# A nanobody against archaeal signal recognition particle 19 kDa protein

Target, signal recognition particle 19 kDa protein from Archaea: MPDKSKIVIWPIYFDAARSRDEGRMVSREYAINEPNLDMIITASIKSGLKPEIEREKKHPKTWHKPEAAGRILVAKKGSKSATLKKIAGSLKMKYKKQATGKRG

Starting nanobody, numbered sequentially along the chain: DVQLQESGGGLVQAGGSLRLSCAASGSLSDIISVGWWRQAPGKEREFVARILGGELPELADSVKGRFTISIDSAENTLALQMNRLKPEDTAVYYCFARDFGEYWGQGTQVTVSS

The two are predicted to dock like this:
């Protein structure tokens, strides 16, 4: 029911291991390995969005992957594609730091 | 890795309050989620509360309106304020942090007598 400005975002949208036919919605340059809902929530907050969390929702193509369960709703920042890129940028910034070792 | 140390547990009568604290060795605002889980004897560990992205609290339905979760940035501690405690809140409470690894504290006992 997002009236005109909210979009549904699933973790699979950012999954580097999936093709676009399999649900990825950002280029592999912007994708990460094994995205989960908490990562997406955190990235949306860091991007200045206010996510509405729906942990119980299951995507038909990923119901068997617990790390891909749940979704969020956010207001668009421009187009859907622009909104996804903003979230993906925050994901890569945090993911790159964690992947290279110690925080700080 | 993140080291977590709980404190503040104890014995309290039903209707009372306790405040749990969790000291962390790393910045809590940089962690994907930090929170509290609890385990009563003979039961599986269950979710109590978490903060996502250093900002967004989520609480289990059973504790909404009674418990509040927060981060004290100055002390780099995670707090759980527990009000209107009930005997069914009796459990070992564990501090939990998730980043690309999962980190658990050792637990602190909360006992609520009737």
């Amino acid at each position: 029911m997002p009236d005109k400005s909210k979009i549904v975002i699933w973790p699979i949208y950012f999954d580097a291991a999936r093709s676009r036919d399999e649900g990825r919605m950002v280029s592999r340059e912007y994708a990460i390995n094994e995205p989960n809902l908490d990562m997406i929530i955190t990235a949306s907050i860091k991007s200045g969005l206010k996510p509405e969390i729906e942990r119980e929702k299951k995507h038909p193509k990923t119901w068997h992957k617990p790390e891909a369960a749940g979704r969020i709703l956010v207001a668009k920042k421009g187009s859907k594609s622009a909104t996804l890129k903003k979230i993906a940028g925050s994901l890569k910034m945090k993911y790159k730091k964690q992947a290279t070792g110690k925080r700080g | 890795d993140v080291q977590l140390q709980e404190s503040g547990g104890g014995l309290v009568q039903a209707g009372g309050s306790l405040r749990l604290s969790c000291a962390a060795s790393g910045s809590l605002s940089d962690i994907i989620s930090v929170g509290w889980w609890r385990q009563a004897p003979g039961k599986e560990r269950e979710f109590v509360a978490r903060i996502l992205g250093g900002e967004l609290p989520e609480l289990a339905d059973s504790v909404k309106g009674r418990f509040t979760i927060s981060i004290d940035s100055a002390e780099n501690t995670l707090a759980l304020q527990m009000n209107r405690l009930k005997p069914e809140d009796t459990a070992v409470y564990y501090c939990f942090a998730r980043d690309f690894g999962e980190y658990w504290g050792q637990g602190t006992q909360v006992t609520v007598s009737s």

All structures and effects here come from comparing computer-predicted complexes, and none is measured.

## CDR1 and CDR2 along the target's Asp38 helix

Round 1 tests Ile31 to Phe and Ile32 to Ala in the binder's CDR1. Verdict: a large predicted gain. Ala32 does what the isoleucine did, resting against target Asp38 and Met39 and making a backbone hydrogen bond to target Thr42. Position 31 only grazes target Lys94 with either side chain.

The differences appear nearby. Binder Ser33 now packs and hydrogen-bonds with target Asp38, and binder Arg50 lies against target Arg55. Binder Ser29, Leu56 and Asp99 lose their links to target Lys46, Ile53 and Lys94, respectively. A smaller residue at 32 may let the loop settle closer to the helix, though the two changes are not separated. Both carry forward.

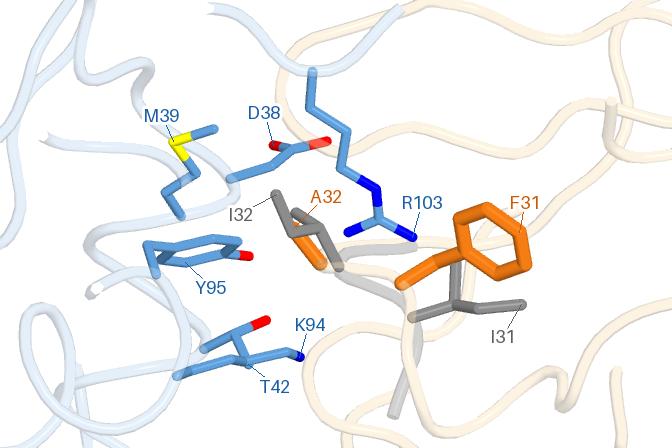
Ile32 to Ala and Ile31 to Phe, with old side chains in gray, new ones in orange, and target residues including Asp38, Met39, Thr42 and Lys94 in blue. Here and below, any dashes link polar atoms that lie close in one sampled model; the discussion ignores those that don't recur across predictions.

Round 2 makes four binder changes: Asp30 to Glu, Leu52 to Pro, Glu58 to Tyr and Phe100 to Trp. Per the model, they probably impair recognition of the target severely. No reliable complex emerges, so only the former contacts can be described. Glu58 formed a salt bridge with target Arg55, which tyrosine cannot do. Leu52 lay on target Asp38 and Ile41, where proline could distort CDR2, and tryptophan may crowd the site of Phe100 beside target Met39, Tyr95 and Gln98. The round 1 design stays in place.

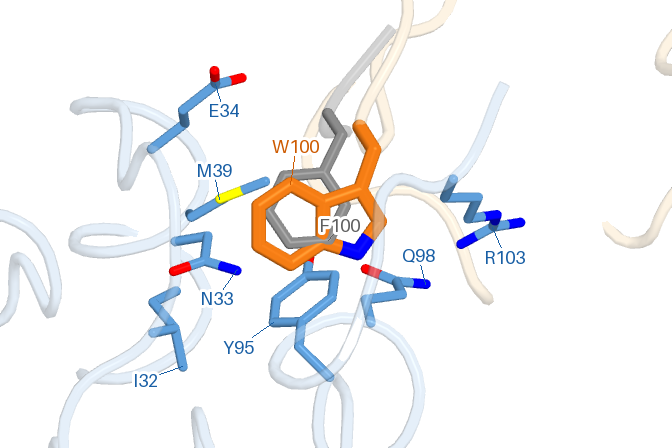
Phe100 to Trp near target Met39, Tyr95 and Gln98, with the variant laid onto the earlier design's pose.

Round 3 examines Ala32 to Leu, Arg50 to Asn, Leu52 to Arg and Gly53 to Arg. Predicted binding is greatly diminished. The binder docks differently, and positions 32 and 53 both lose their backbone hydrogen bonds to target Thr42. Binder Leu32 now lies on target Asp38 and Ile41, Arg53 reaches target Ile45, and Asn50 has no lasting partner. Binder Arg52 gains a salt bridge to target Asp38 but also sits against the like charge of target Arg55. Added bulk facing the helix plausibly forces the shift, and the variant is dropped.

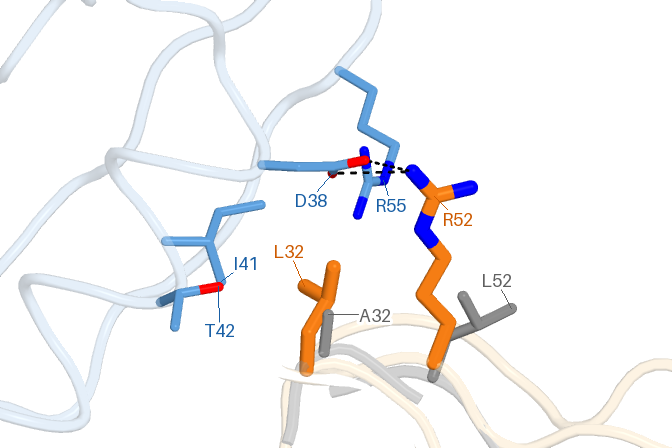
Ala32 to Leu and Leu52 to Arg near target Asp38, Ile41, Thr42 and Arg55, with the old binder laid onto the new pose.

In round 4, introducing Phe31 to Leu and Glu58 to Asp sharply lowers the binder's predicted affinity. The model cannot place this variant with confidence, and it is discarded. Binder Phe31 had only a marginal contact, while Glu58 both packed and paired its charge with target Arg55. Aspartate keeps that charge but is one carbon shorter, so it may not reach.

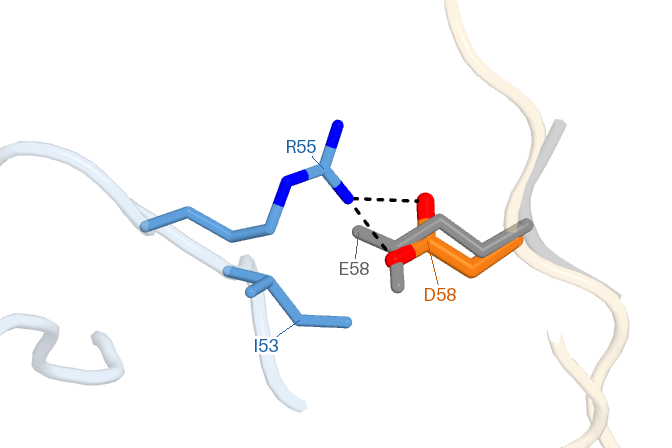
Glu58 to Asp beside target Ile53 and Arg55.

## CDR3 and its neighboring loops

Round 5 tests Tyr103 to Phe in the binder's CDR3. Verdict: neutral in the prediction. Neither ring makes a steady contact with the target, so the hydroxyl seems dispensable. Binder Arg98 picks up packing and a salt bridge with target Asp38, without a net benefit. Tyr103 is retained.

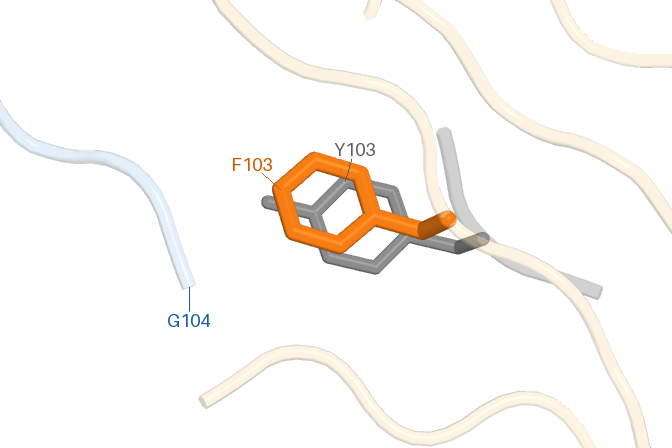
Tyr103 to Phe near target Gly104.

Round 6 combines Leu52 to Asn, Gly53 to Trp, Leu56 to Trp and Asp99 to Gln. Per the model, these probably do serious harm to recognition. No dependable pose is found. Binder Gly53 had brought its backbone within hydrogen-bonding range of target Thr42, an approach that tryptophan could obstruct. The other changes also disturb contacts: binder Leu52 with target Asp38 and Ile41, Leu56 with target Ile45, and Asp99 with target Asn36 and Tyr95. No single cause can be picked out, and none of the changes is kept.

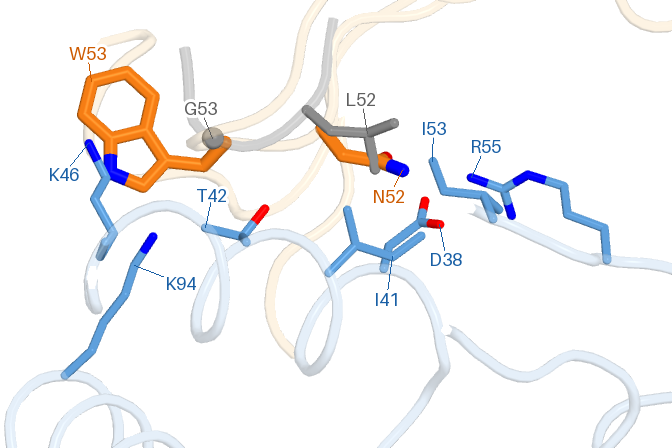
Gly53 to Trp and Leu52 to Asn near target Asp38, Ile41 and Thr42, with the variant laid onto the earlier design's pose.

Round 7 looks at Phe31 to Tyr, Ser33 to Asp, Phe100 to Tyr and Tyr103 to Glu. Modelled binding is much weakened. The docking is again uncertain. One suspect is binder Asp33, which puts a negative charge where serine hydrogen-bonded to the negatively charged target Asp38. The added hydroxyl at binder position 100 could also fit poorly beside target Met39 and Tyr95. The set is rejected.

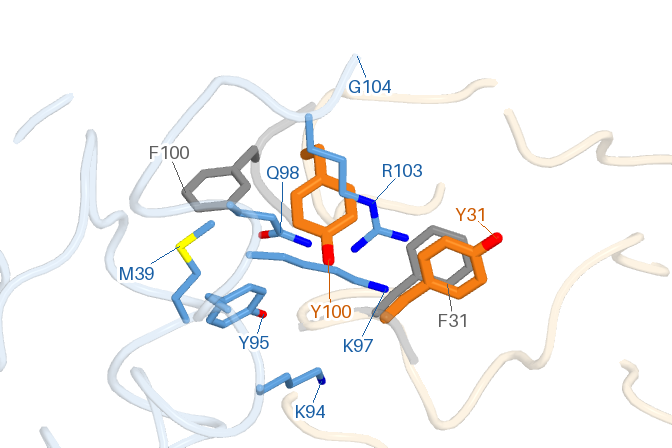
Phe100 to Tyr and Phe31 to Tyr near target Met39, Lys94, Tyr95 and Gln98, with the variant laid onto the earlier design's pose.

In round 8, introducing Phe100 to Met into the binder raises its predicted affinity. Methionine keeps the packing on target Met39 and Tyr95 and trades target Gln98 for target Asn33. A flexible, unbranched hydrophobic chain may follow this surface better than a rigid ring. This becomes the best design so far.

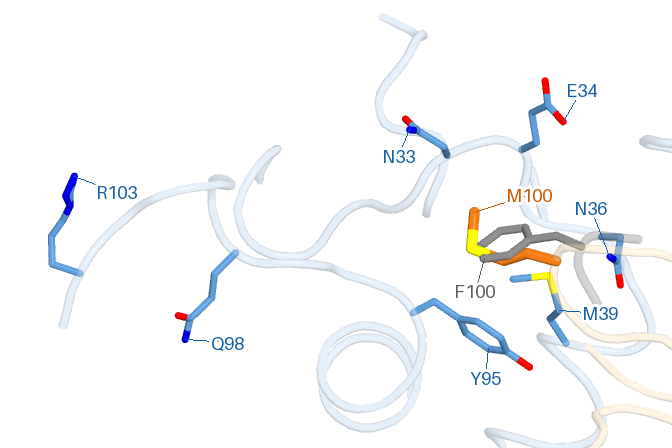
Phe100 to Met among target Asn33, Met39, Tyr95 and Gln98.

## The helix face and the edge at target Lys94

Round 9 tests Leu52 to Met and Gly53 to Ala in CDR2. Verdict: a large predicted loss. These modest substitutions leave the model without a trustworthy complex. Even a methyl group at binder position 53 may hinder the backbone's approach to target Thr42, or disfavor a turn that needs glycine. Methionine could also fit target Asp38 and Ile41 less well than leucine, so the blame is unresolved. Neither change is kept.

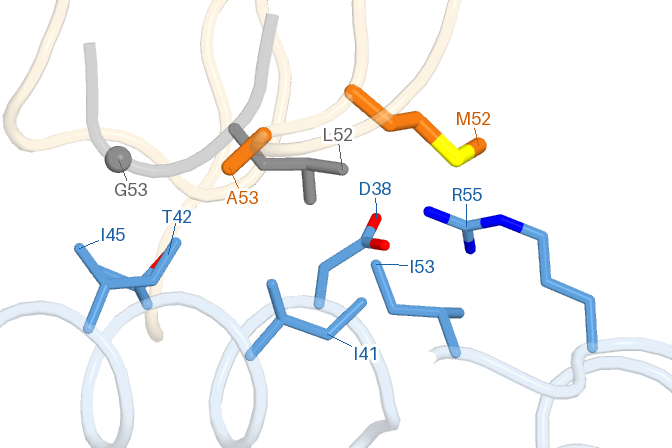
Leu52 to Met and Gly53 to Ala facing target Asp38, Ile41 and Thr42.

Round 10 makes one binder change, Ala32 to Gln. Per the model, it probably impairs recognition badly. Glutamine keeps the backbone bond to target Thr42 and adds a hydrogen bond to target Tyr95, but stops packing on target Met39. Binder Ser33 loses its hold on target Asp38, and binder Arg50 stops packing on target Arg55 and forms a salt bridge to Asp38.

The contacts of binder Ser29 with target Lys46 and binder Leu56 with target Ile53 return, much as in the starting design with its bulky Ile32. This suggests that a large residue at 32 holds Ser33 away from the helix, and that extra hydrogen bonds do not compensate. Ala32 stays.

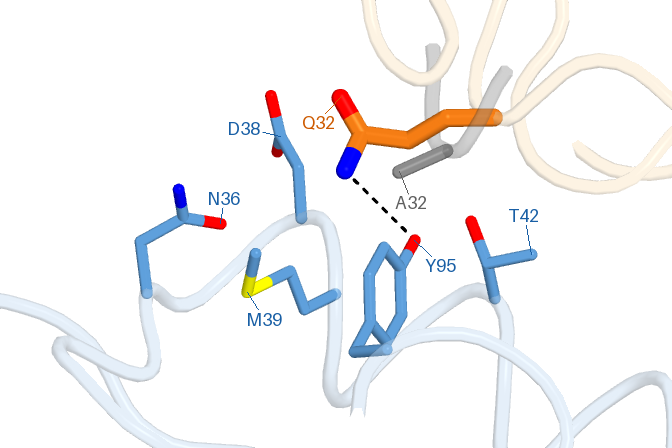
Ala32 to Gln among target Asp38, Met39, Thr42 and Tyr95.

Round 11 examines Ser33 to Asn, Arg50 to Lys, Glu55 to Leu and Leu56 to Asn. Predicted binding falls steeply. With no convincing pose, the explanation is tentative. Asparagine may be too large for the place of binder Ser33 against target Asp38. Binder Glu55 and Leu56 both covered target Ile45, and Arg50 lay on target Arg55, so several patches are disturbed at once. The round 8 design stands.

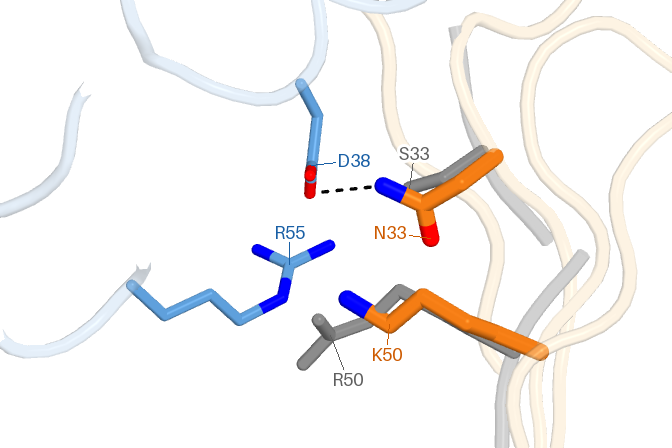
Arg50 to Lys and Ser33 to Asn beside target Asp38 and Arg55.

In round 12, introducing Phe31 to Met and Ser33 to Val greatly lowers the expected affinity. Binder Met31 skims target Lys94 as phenylalanine did. Binder Val33 still packs on target Asp38 but has no hydroxyl to bond with it, and a nonpolar group against a carboxylate is a likely cost. A regained salt bridge between binder Asp99 and target Lys94 does not rescue the variant, which is set aside.

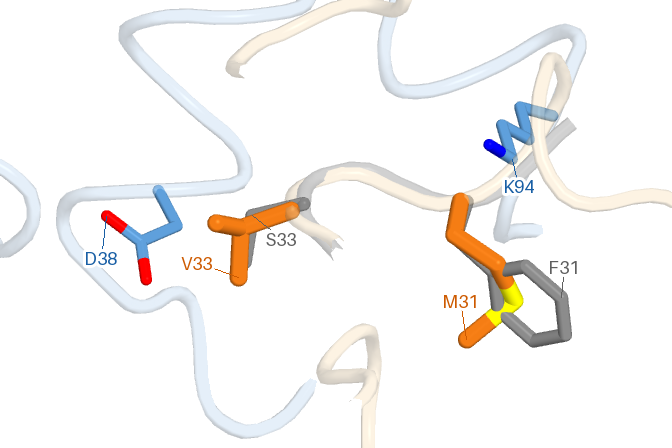
Ser33 to Val and Phe31 to Met near target Asp38 and Lys94.

Round 13 tests Phe31 to Leu alone. Verdict: no clear predicted difference. Leucine makes the same glancing contact with target Lys94. Binder Asp99 regains its salt bridge to that lysine, while binder Met100 loses touch with target Asn33. The tolerance at position 31 points toward Glu58 to Asp as the problem in round 4, although that design still had Phe100. The change is not adopted in this round.

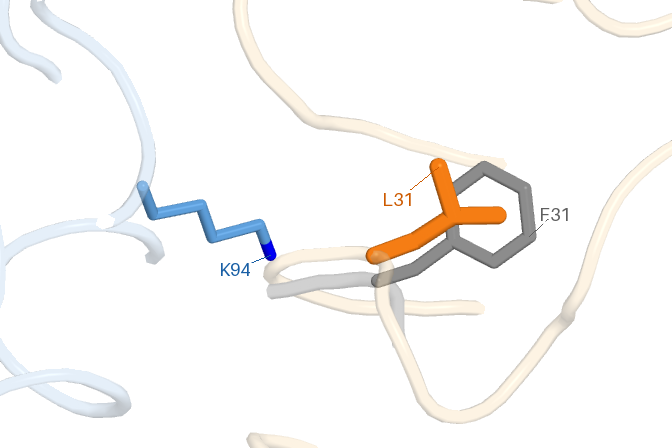
Phe31 to Leu beside target Lys94.

## CDR2 at target Ile53 and Arg55, and the CDR3 flank

Round 14 combines Phe31 to Leu, Leu52 to Thr, Pro57 to Thr and Glu102 to Lys. Per the model, they probably enhance recognition of the target. Binder Thr52 packs on target Asp38 and Ile41 as leucine did, Leu31 stays peripheral, and positions 57 and 102 have no steady contact before or after. Binder Leu56 gains packing on target Ile53, and the salt bridge from binder Asp99 to target Lys94 returns.

Leu31 and that salt bridge brought no gain in round 13, so the other changes probably matter. A smaller residue at 52 or the removal of proline could let CDR2 seat better, but the contacts do not settle this. All four enter the best design so far.

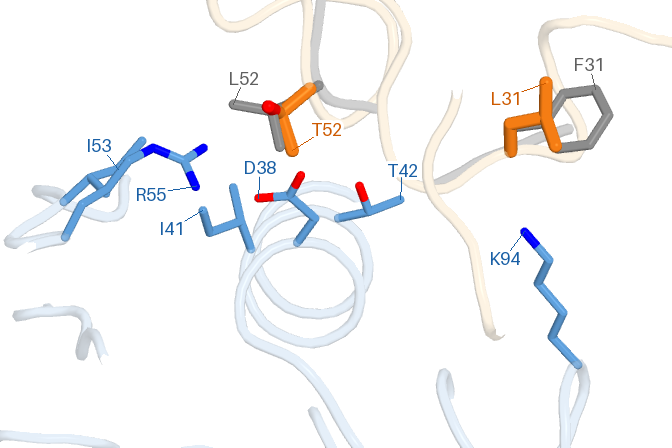
Leu52 to Thr and Phe31 to Leu near target Asp38, Ile41 and Lys94.

Round 15 looks at Asp30 to Asn, Arg50 to Leu, Glu58 to Gly and Met100 to Arg. Computed binding is strongly diminished. Binder Asn30 keeps the backbone bond to target Lys94, but Gly58 gives up the salt bridge to target Arg55, and Leu50 only brushes target Asp38 and Arg55. Binder Leu56 leaves target Ile45 and Ile53, and Thr57 moves onto the latter.

Binder Arg100 hydrogen-bonds to the backbone of target Asn33 and Tyr95 and lies on target Glu34, abandoning target Met39. Removing the like-charge pairing at position 50 and adding polar bonds apparently cannot offset these losses. The variant is discarded.

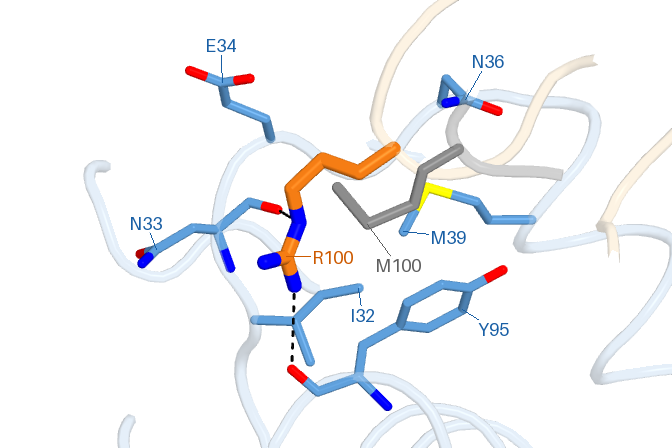
Met100 to Arg among target Asn33, Glu34, Met39 and Tyr95.

In round 16, introducing Glu58 to Tyr into the binder lowers its predicted affinity by a wide margin. Both the salt bridge and the packing with target Arg55 disappear, and tyrosine finds no replacement partner. This single change supports the inference from rounds 2, 4 and 15 that the position needs a negative charge with enough reach. Glu58 stays.

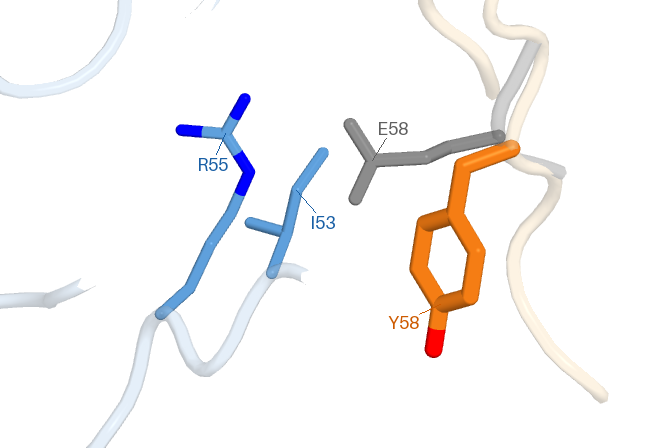
Glu58 to Tyr beside target Ile53 and Arg55.

Round 17 tests Thr57 to Pro, Arg98 to Tyr, Met100 to Phe and Lys102 to Glu. Verdict: a heavy predicted loss. The model reaches no secure pose. Three changes restore residues from earlier designs that docked well, which casts suspicion on the new one, Tyr98. Binder Arg98 lay against target Asn36 and Asp38, a polar, acidic patch that probably suits arginine better than an aromatic ring. Undoing the gain of round 8 may contribute too, and nothing is carried forward.

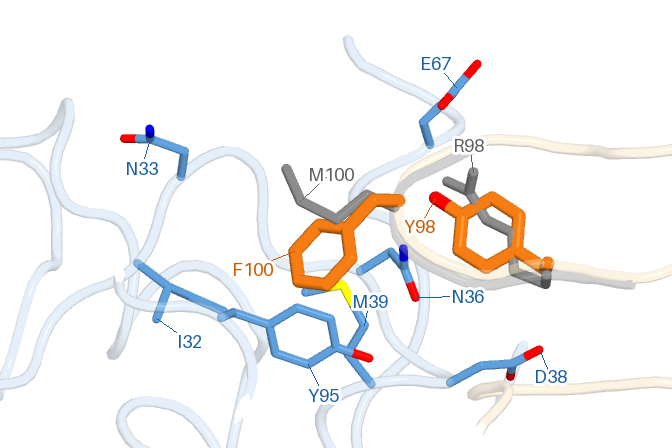
Met100 to Phe and Arg98 to Tyr near target Asn36, Asp38, Met39 and Tyr95, with the variant laid onto the earlier design's pose.

Round 18 changes binder Leu56 to Lys. Per the model, this probably leaves recognition of the target intact. Lysine's long carbon chain keeps the packing on target Pro51 and Ile53. It loses target Ile45 but gains a hydrogen bond to the backbone of target Pro51, seemingly an even trade. Leu56 is retained.

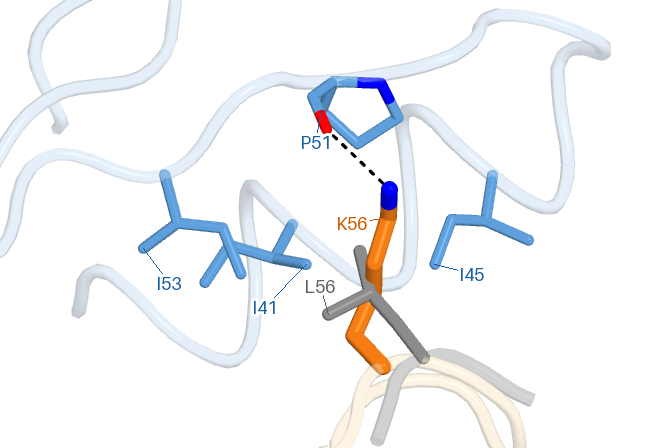
Leu56 to Lys among target Ile45, Pro51 and Ile53.

## The interface as a whole

The best design overall comes from round 14. It has a confidently modelled interface and is predicted to bind far better than the start. It carries Ile31 to Leu, Ile32 to Ala, Leu52 to Thr, Pro57 to Thr, Phe100 to Met and Glu102 to Lys.

Final nanobody: DVQLQESGGGLVQAGGSLRLSCAASGSLSDLASVGWWRQAPGKEREFVARITGGELTELADSVKGRFTISIDSAENTLALQMNRLKPEDTAVYYCFARDMGKYWGQGTQVTVSS

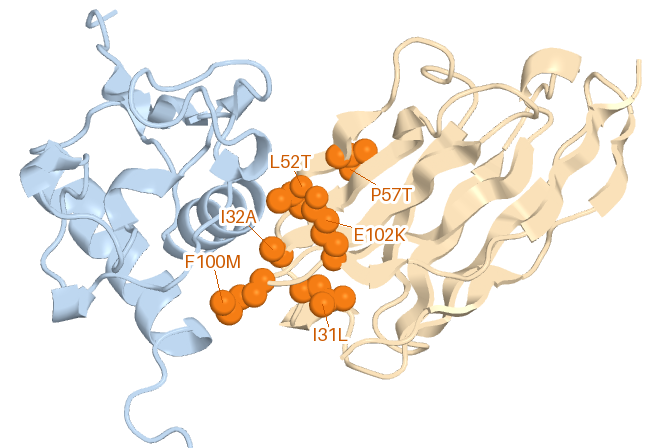
The final complex, with the target in pale blue, the binder in pale orange and side chains that differ from the start as orange spheres.

The predictions favor small binder residues against the target helix that bears Asp38, Met39, Ile41 and Thr42. Binder Ala32 and Gly53 make backbone bonds to target Thr42, Ser33 offers a hydroxyl to target Asp38, and compact Thr52 fits against target Asp38 and Ile41. The case for alanine is supported by a single change, whereas positions 33, 52 and 53 were only altered in combinations.

Around this center, the model prefers glutamate at binder position 58 for target Arg55, and flexible, hydrophobic methionine at 100 for target Met39 and Tyr95. Binder position 56 accepts leucine or lysine against target Pro51 and Ile53. Binder Asp30, Arg50, Glu55, Arg98 and Asp99 complete the interface, though their individual worth is untested. Positions 31 and 103 tolerate conservative changes.

The predictions argue against bulk at binder position 32, any side chain at 53, loss of the serine at 33, and a shorter or uncharged residue at 58. They also give little reason to pursue a new hydrogen bond or salt bridge at the expense of the close fit along the helix.